Interviewer: How does a nanobody grip a mostly helical surface where greasy side chains lie among charged ones? It has to cover the former without stranding the latter away from water. That is the problem at this site on a stress-response A/B barrel domain-containing protein.

The target sequence is MVKHILFVKMKDNSIEQCEKVKALFLSMKEQIPFLREVQVGIDYLHSQRSYDVVLELVVDDRQALEDYQKNTYHVEKVKPYIHAVRSGSATVDYEY

The starting nanobody is EVQLVESGGGLVQTGGSLRLSCTASGSISSFNLMGWYRQVPGTQYELVAGIIDNGSTYYEDSVKGRFTISRDNAKNTLYLQMNSLKPEDTGMYYCAGFNFTTGRSSWGQGTQVTVSS

Predicted structure:
Amino acid sequence: MVKHILFVKMKDNSIEQCEKVKALFLSMKEQIPFLREVQVGIDYLHSQRSYDVVLELVVDDRQALEDYQKNTYHVEKVKPYIHAVRSGSATVDYEY
Amino acid sequence: EVQLVESGGGLVQTGGSLRLSCTASGSISSFNLMGWYRQVPGTQYELVAGIIDNGSTYYEDSVKGRFTISRDNAKNTLYLQMNSLKPEDTGMYYCAGFNFTTGRSSWGQGTQVTVSS
Repeated sequence: MVKHILFVKMKDNSIEQCEKVKALFLSMKEQIPFLREVQVGIDYLHSQRSYDVVLELVVDDRQALEDYQKNTYHVEKVKPYIHAVRSGSATVDYEY
Repeated sequence: EVQLVESGGGLVQTGGSLRLSCTASGSISSFNLMGWYRQVPGTQYELVAGIIDNGSTYYEDSVKGRFTISRDNAKNTLYLQMNSLKPEDTGMYYCAGFNFTTGRSSWGQGTQVTVSS
């Protein structure tokens, strides 16, 4: 299994904007059938080190993660929206 | 179902300008993302410029500073102002809108942009 974790820092971190990002990420579960798990959280603490939204994906292997990164829904819809709203991001990818 | 119709394509010389328009048959305010996509033969669609529901914009690096996306919700119209055009900007340009709550997408039929050297 491979886990992909993405932290998003929002230009506007209002709950309304974070909920839109959460809805977009969760929509990937139906649109990208090989995703095993899609989990999304919105940060509540707002510390200096906090990001605003977290995405956690689980896929079968490294090839499946590459397929996700190239996936049409991800590339054409998810990525452009996230790039428009984010001020920063960080990722961790690991096997387990 | 919202229908999208593009216009404003054509033949233009290097360094020239074009303005693309995309007129919708209904309200565009429901789209979370609207954008202009380009297909160059032998390649997949790529998003050239996008505008999201909060008004924020996205541009592919190769067009930043040259292209400007805008919309007029009252007229249900999306625009792409294309300046300082280069031969590599040649392609079929599609207007598209996506509602990720419903999962629906709308695509126009495309308008050809050809930039001569």

Designer: The structures and binding effects here are all computed predictions, not experimental findings. Numbering runs sequentially along each chain instead of following an antibody scheme. Each trial modifies the best design so far, called the template.

Interviewer: The first trial is I52→F in the binder's CDR2 loop, where isoleucine rests against target Y81 and A84. Is it true that this would leave binding unaffected?

Designer: No, predicted binding drops sharply, and no reliable bound arrangement emerges. A rigid aromatic ring may need more room than this spot on the helix offers. The template keeps I52.

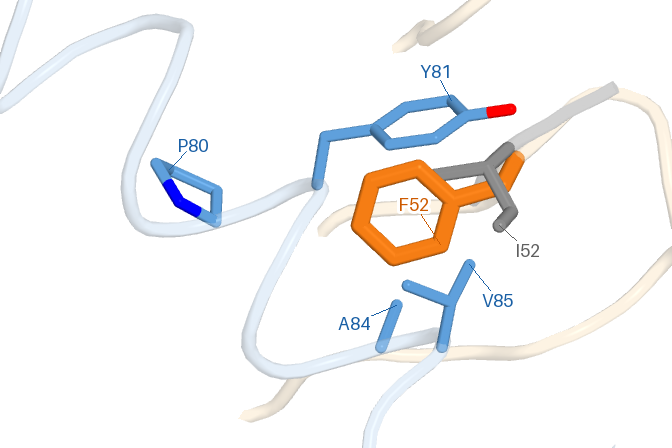
Binder I52→F is overlaid on the earlier pose near target P80, Y81, A84 and V85, with the old side chain gray, the new one orange and target residues blue. These views use one predicted model apiece and draw its polar contacts as dashes; the text follows the consensus of the predictions, so the two can differ.

Interviewer: Next, I52→F comes with S56→A and R104→S. Binder S56, in CDR2, touches target A84, while R104, in CDR3, has no steady partner. Does the combination do anything to binding?

Designer: Yes, it greatly weakens predicted binding, again without a dependable pose, so none is kept. The phenylalanine could account for that alone, leaving the other mutations' effects unknown.

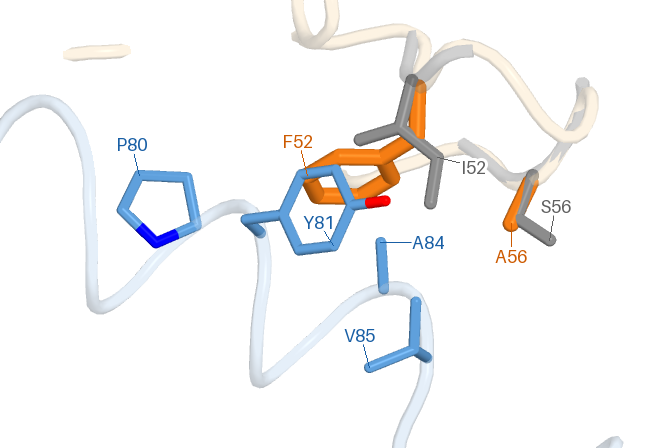
Binder I52→F and S56→A are overlaid on the earlier pose beside target P80, Y81, A84 and V85.

Interviewer: Now take Y58→N, F100→I and T101→S. In CDR2, Y58 lies against target P80 and H83. In CDR3, F100 meets target L24 and Y81, and T101 makes no lasting contact. Estimate whether the set improves, impairs or maintains binding.

Designer: It likely improves it, by prediction, and all three enter the template. N58 touches target H83 and A84, I100 keeps the same partners, and S101 stays free. Elsewhere, binder L33 reaches target P80, and framework Q44 and Y45 gain hydrogen bonds to target K70 and E76. Smaller side chains may let the nanobody settle closer, but this trial cannot divide the credit.

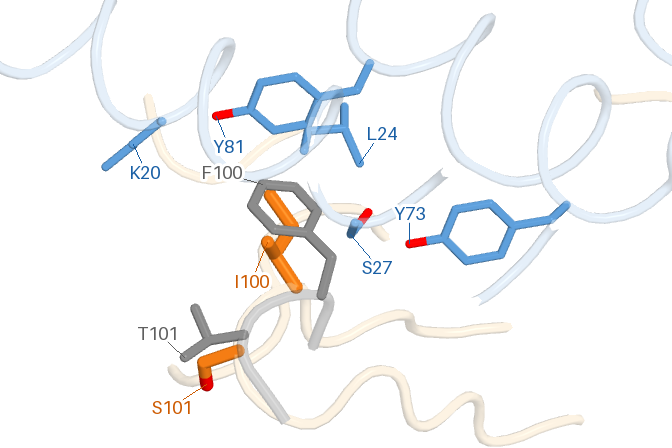
Binder F100→I and T101→S appear with target K20, L24, S27, Y73 and Y81.

Interviewer: N58→Y restores the binder's tyrosine where asparagine touches target H83 and A84. Does that hurt or help?

Designer: It hurts predicted binding, so N58 stays. Tyrosine returns to target P80 and H83, but binder Y45 loses its packing and backbone hydrogen bond with target E76. The ring may shift how the framework sits.

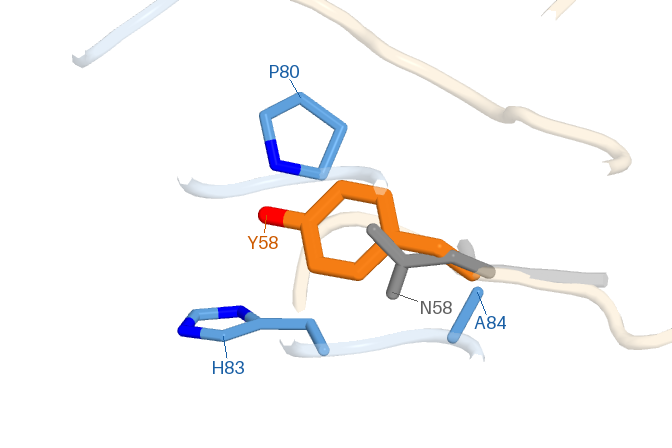
Binder N58→Y is shown beside target P80, H83 and A84.

Interviewer: I100→F restores the binder's other ring, where isoleucine contacts target L24 and Y81. Does binding become more or less avid?

Designer: Much less avid, the prediction suggests, and I100 stays. Phenylalanine touches the same residues, yet hydrogen bonds from binder Y45 to target E76 and binder N54 to target Q17 disappear, and binder F98 leaves target L24. Its bulk probably disturbs the wider fit.

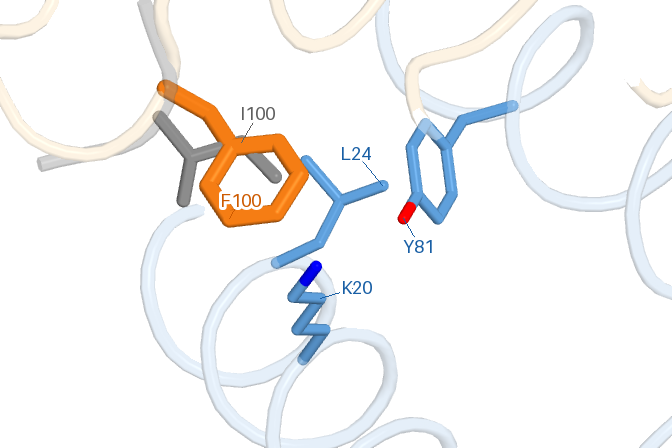
Binder I100→F is shown with target K20, L24 and Y81.

Interviewer: N99→R changes a CDR3 residue with no steady target contact. Say whether it hurts or helps.

Designer: It helps predicted binding, and R99 joins the template. Arginine has no steady partner either. Binder Y37 gains a hydrogen bond to target K77, while binder Y45 stops packing against target E76 and binder N58 leaves target H83 and A84. The benefit may be indirect, as these contacts don't clearly explain it.

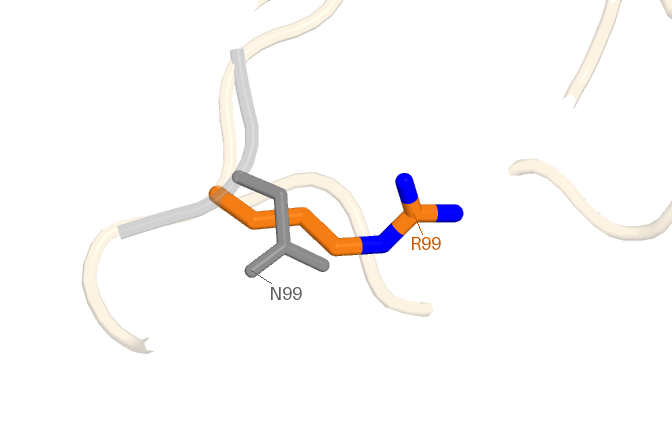
Binder N99→R is shown with no target residue close enough to draw.

Interviewer: On this template, binder I100 touches target A23, L24 and Y81. Is it true that I100→F would now leave binding unaffected?

Designer: No, computed binding again falls steeply, so isoleucine remains. The ring meets target L24 and Y81 but misses A23, and binder Y37 loses its hydrogen bond to target K77. In both backgrounds, a branched aliphatic shape seems to suit this hydrophobic patch better.

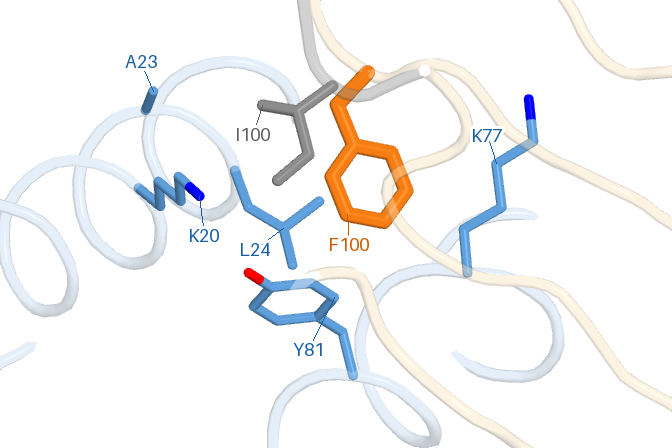
Binder I100→F appears among target K20, A23, L24, K77 and Y81.

Interviewer: Binder I52 still sits against target Y81 and A84. Does I52→M do anything to binding at all?

Designer: Yes, it weakens predicted binding and is dropped. Methionine keeps both contacts, but neighboring binder D53 no longer packs against target Y81. The longer chain may nudge the loop, with its flexibility perhaps making it less disruptive than phenylalanine.

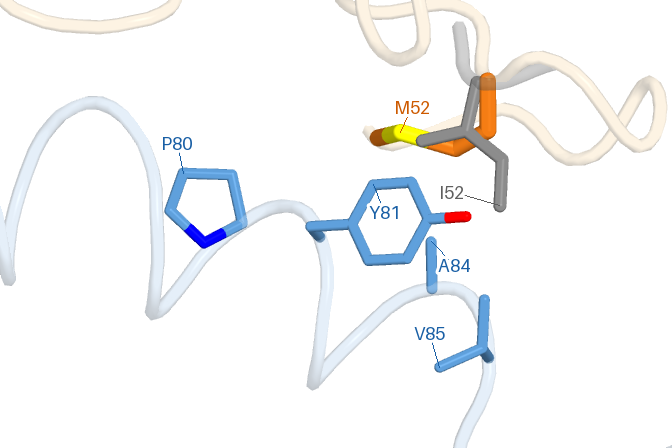
Binder I52→M is shown beside target P80, Y81, A84 and V85.

Interviewer: Consider I52→W, I100→V and S105→Q together. Binder I52 contacts target Y81 and A84, binder I100 contacts target A23, L24 and Y81, and S105 in CDR3 hydrogen-bonds to target K77. Would you estimate improved, impaired or maintained binding?

Designer: Severely impaired, in the prediction, with no trustworthy pose to inspect. The template is unchanged. Crowding by tryptophan would fit the other results at position 52, although either accompanying mutation could contribute.

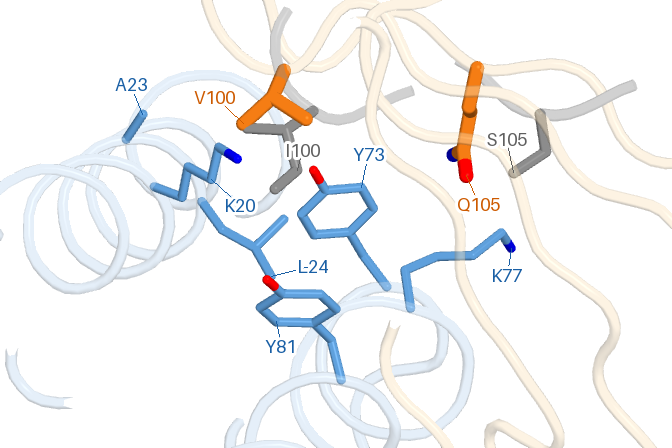
Binder I100→V and S105→Q appear with target K20, A23, L24, Y73, K77 and Y81.

Interviewer: I52→V removes one carbon from the binder side chain facing target Y81 and A84. Does it reduce affinity?

Designer: No, predicted affinity increases, and V52 enters the template. Valine retains both partners. Binder D53 shifts its packing from target Y81 to K20, while binder N54 and N58 settle against target Q17 and A84, respectively. A compact hydrophobic residue probably lets the rest of CDR2 fit more closely.

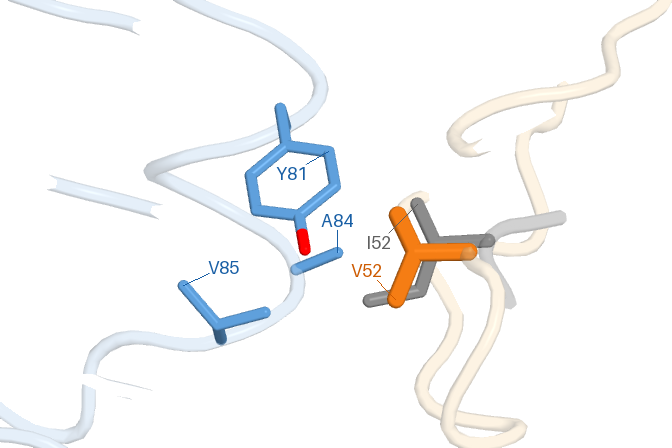
Binder I52→V is shown with target Y81, A84 and V85.

Interviewer: S30, in CDR1, has no stable contact with the target. After S30→I, does the nanobody bind more or less avidly?

Designer: Apparently neither, as modelled binding looks about the same. Isoleucine finds no partner, so its added hydrophobic surface presumably goes unused. The template keeps serine.

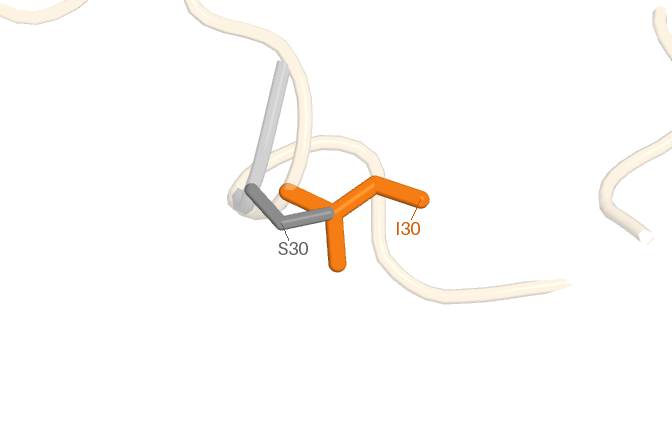
Binder S30→I is shown with no target residue within drawing range.

Interviewer: F98, in CDR3, lies against target L24, Y73 and K77. Say whether F98→Q hurts or helps.

Designer: It hurts predicted binding badly, and no convincing pose remains. A polar amide is probably a poor substitute for a broad ring against leucine, tyrosine and the hydrocarbon stem of lysine. F98 stays.

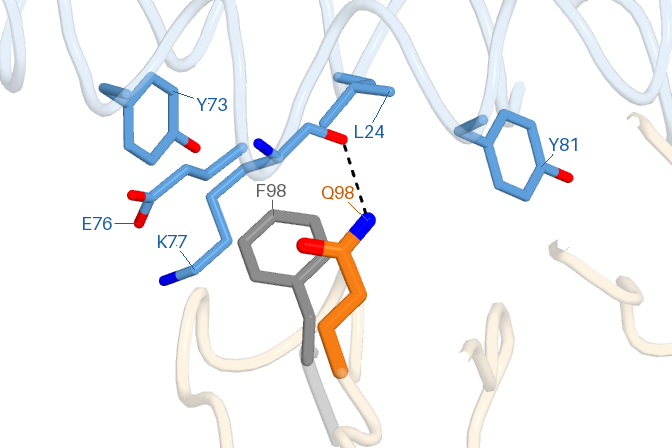
Binder F98→Q appears among target L24, Y73, E76, K77 and Y81.

Interviewer: The next trial combines N32→A, F98→I and I100→L. N32, in CDR1, touches target Y81. Binder F98 covers target L24, Y73 and K77, and binder I100 covers target A23, L24 and Y81. Is it true that binding would be unaffected?

Designer: No, it is predicted to drop greatly, and the set is discarded. A32 still touches target Y81, but I98 retains only target K77, and L100 meets target K20 and L24. Binder Y45 and D53 lose hydrogen bonds to target E76 and Y81, and binder S56 leaves target A84. Hydrophobicity without the matching shape seems insufficient, though no single mutation can be blamed.

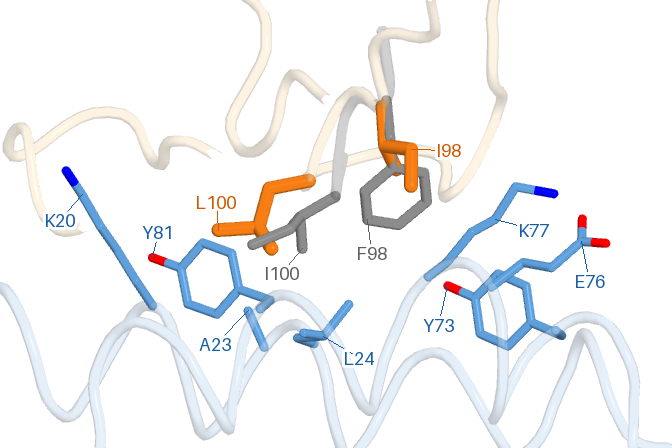
Binder F98→I and I100→L appear with target residues including K20, L24, Y73, K77 and Y81.

Interviewer: S29 is another CDR1 residue without a steady partner. Does S29→T do anything to binding?

Designer: Not really, it is predicted to be about neutral. Threonine also makes no lasting contact, which probably explains why its extra methyl group matters little. S29 is retained.

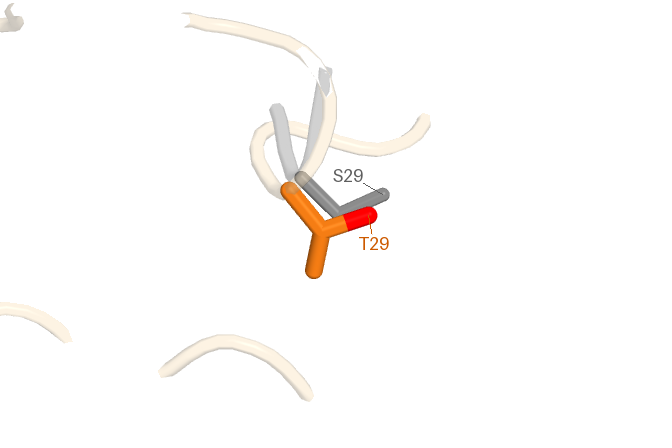
Binder S29→T is shown without target residues, none being near enough to draw.

Interviewer: N54, in CDR2, both touches and hydrogen-bonds to target Q17. Estimate whether N54→S improves, impairs or maintains binding.

Designer: It likely maintains it, according to the prediction, and the template keeps N54. Serine only grazes target Q17 and V85. The lost hydrogen bond may be worth little because water can satisfy the same groups.

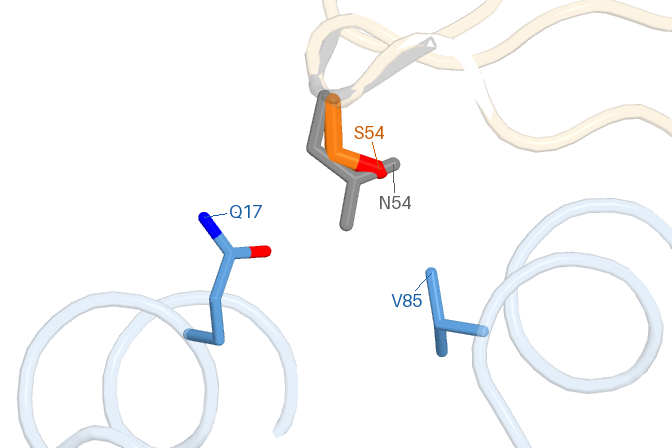
Binder N54→S is shown beside target Q17 and V85.

Interviewer: F98→R replaces the binder's ring against target L24, Y73 and K77. Does it reduce affinity?

Designer: Yes, expected affinity falls sharply, with no reliable placement on the target, so F98 remains. Positive charge near target K77 may add a penalty, but uncharged glutamine also fares badly, suggesting that lost ring packing is the shared cause.

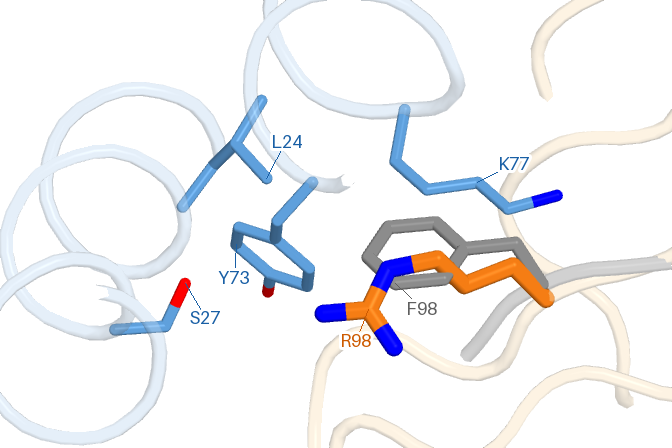
Binder F98→R is overlaid on the earlier pose near target L24, S27, Y73 and K77.

Interviewer: Binder V52 now supplies the contact with target Y81 and A84. After V52→F, is binding more or less avid?

Designer: Far less avid, as modelled, and valine stays. The ring adds target P80 to those contacts, binder D53 packs against target Y81, and binder N54 hydrogen-bonds to the backbone of target A84. However, framework Y37 loses its hold on target E76, and framework Q44 its hydrogen bond to target K70. The ring may gain local contact by levering the framework away.

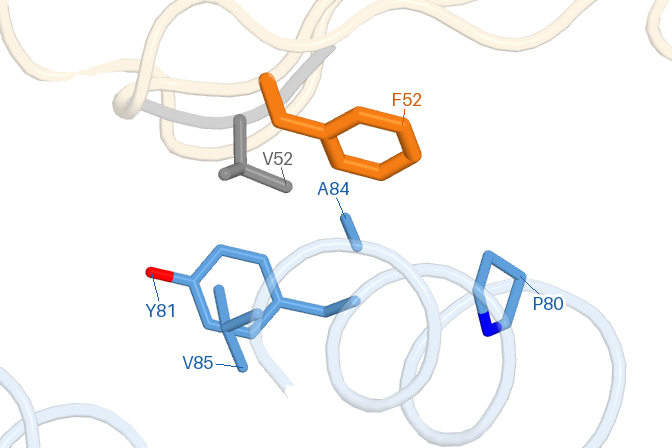
Binder V52→F appears with target P80, Y81, A84 and V85.

Interviewer: Binder S105 hydrogen-bonds to target K77. Does S105→F hurt or help?

Designer: It hurts predicted binding greatly and is not kept. Phenylalanine lies against target E76 and K77 without that hydrogen bond, and binder I100 loses target Y81. A large nonpolar group probably suits this charged pair poorly and may displace CDR3.

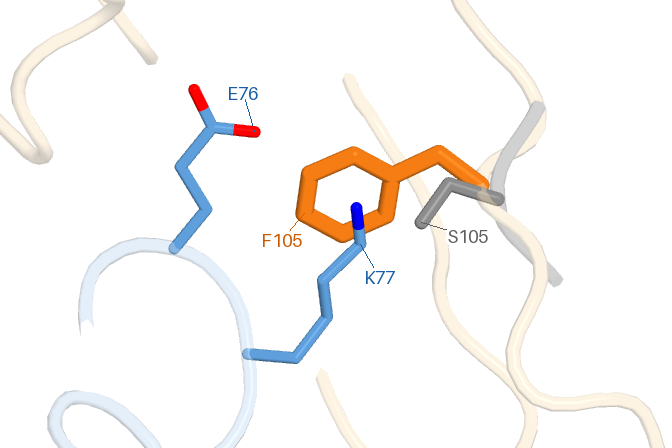
Binder S105→F is shown beside target E76 and K77.

Interviewer: Which design comes out best overall?

Designer: The one carrying I52→V, Y58→N, N99→R, F100→I and T101→S. It is predicted to bind far better than the starting nanobody, with a confidently modelled interface.

Its sequence is EVQLVESGGGLVQTGGSLRLSCTASGSISSFNLMGWYRQVPGTQYELVAGIVDNGSTNYEDSVKGRFTISRDNAKNTLYLQMNSLKPEDTGMYYCAGFRISTGRSSWGQGTQVTVSS

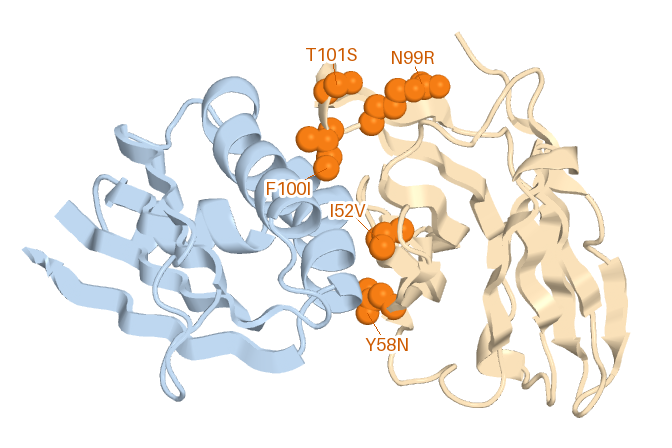
The whole final complex shows the target in pale blue and the binder in pale orange, with side chains that differ from the start as orange spheres.

Interviewer: What does this target want from a binder, then?

Designer: The predictions favor a closely sized hydrophobic center. That means an aromatic ring at binder 98 against target L24, Y73 and K77, isoleucine at binder 100 against target A23, L24 and Y81, and compact valine at binder 52 against target Y81 and A84. Nearby, they favor asparagine over tyrosine at binder 58 and a small hydrogen-bonding residue at binder 105 for target K77. Arginine at binder 99 is favored for unclear reasons.

Polar contacts surround that center. Binder D53 forms a salt bridge with target K20 and a hydrogen bond with target Y81, framework Y37 and Y45 hold target E76, and framework Q44 reaches the backbone of target K70. Those binder residues are never mutated here, so their importance is inferred. Binder positions 29, 30 and 54 tolerate the substitutions tried.

The predictions argue against bulky rings at binder 52, 100 and 105, and against polar or charged replacements for F98. A larger side chain can touch more of the target and still weaken predicted binding when contacts elsewhere give way.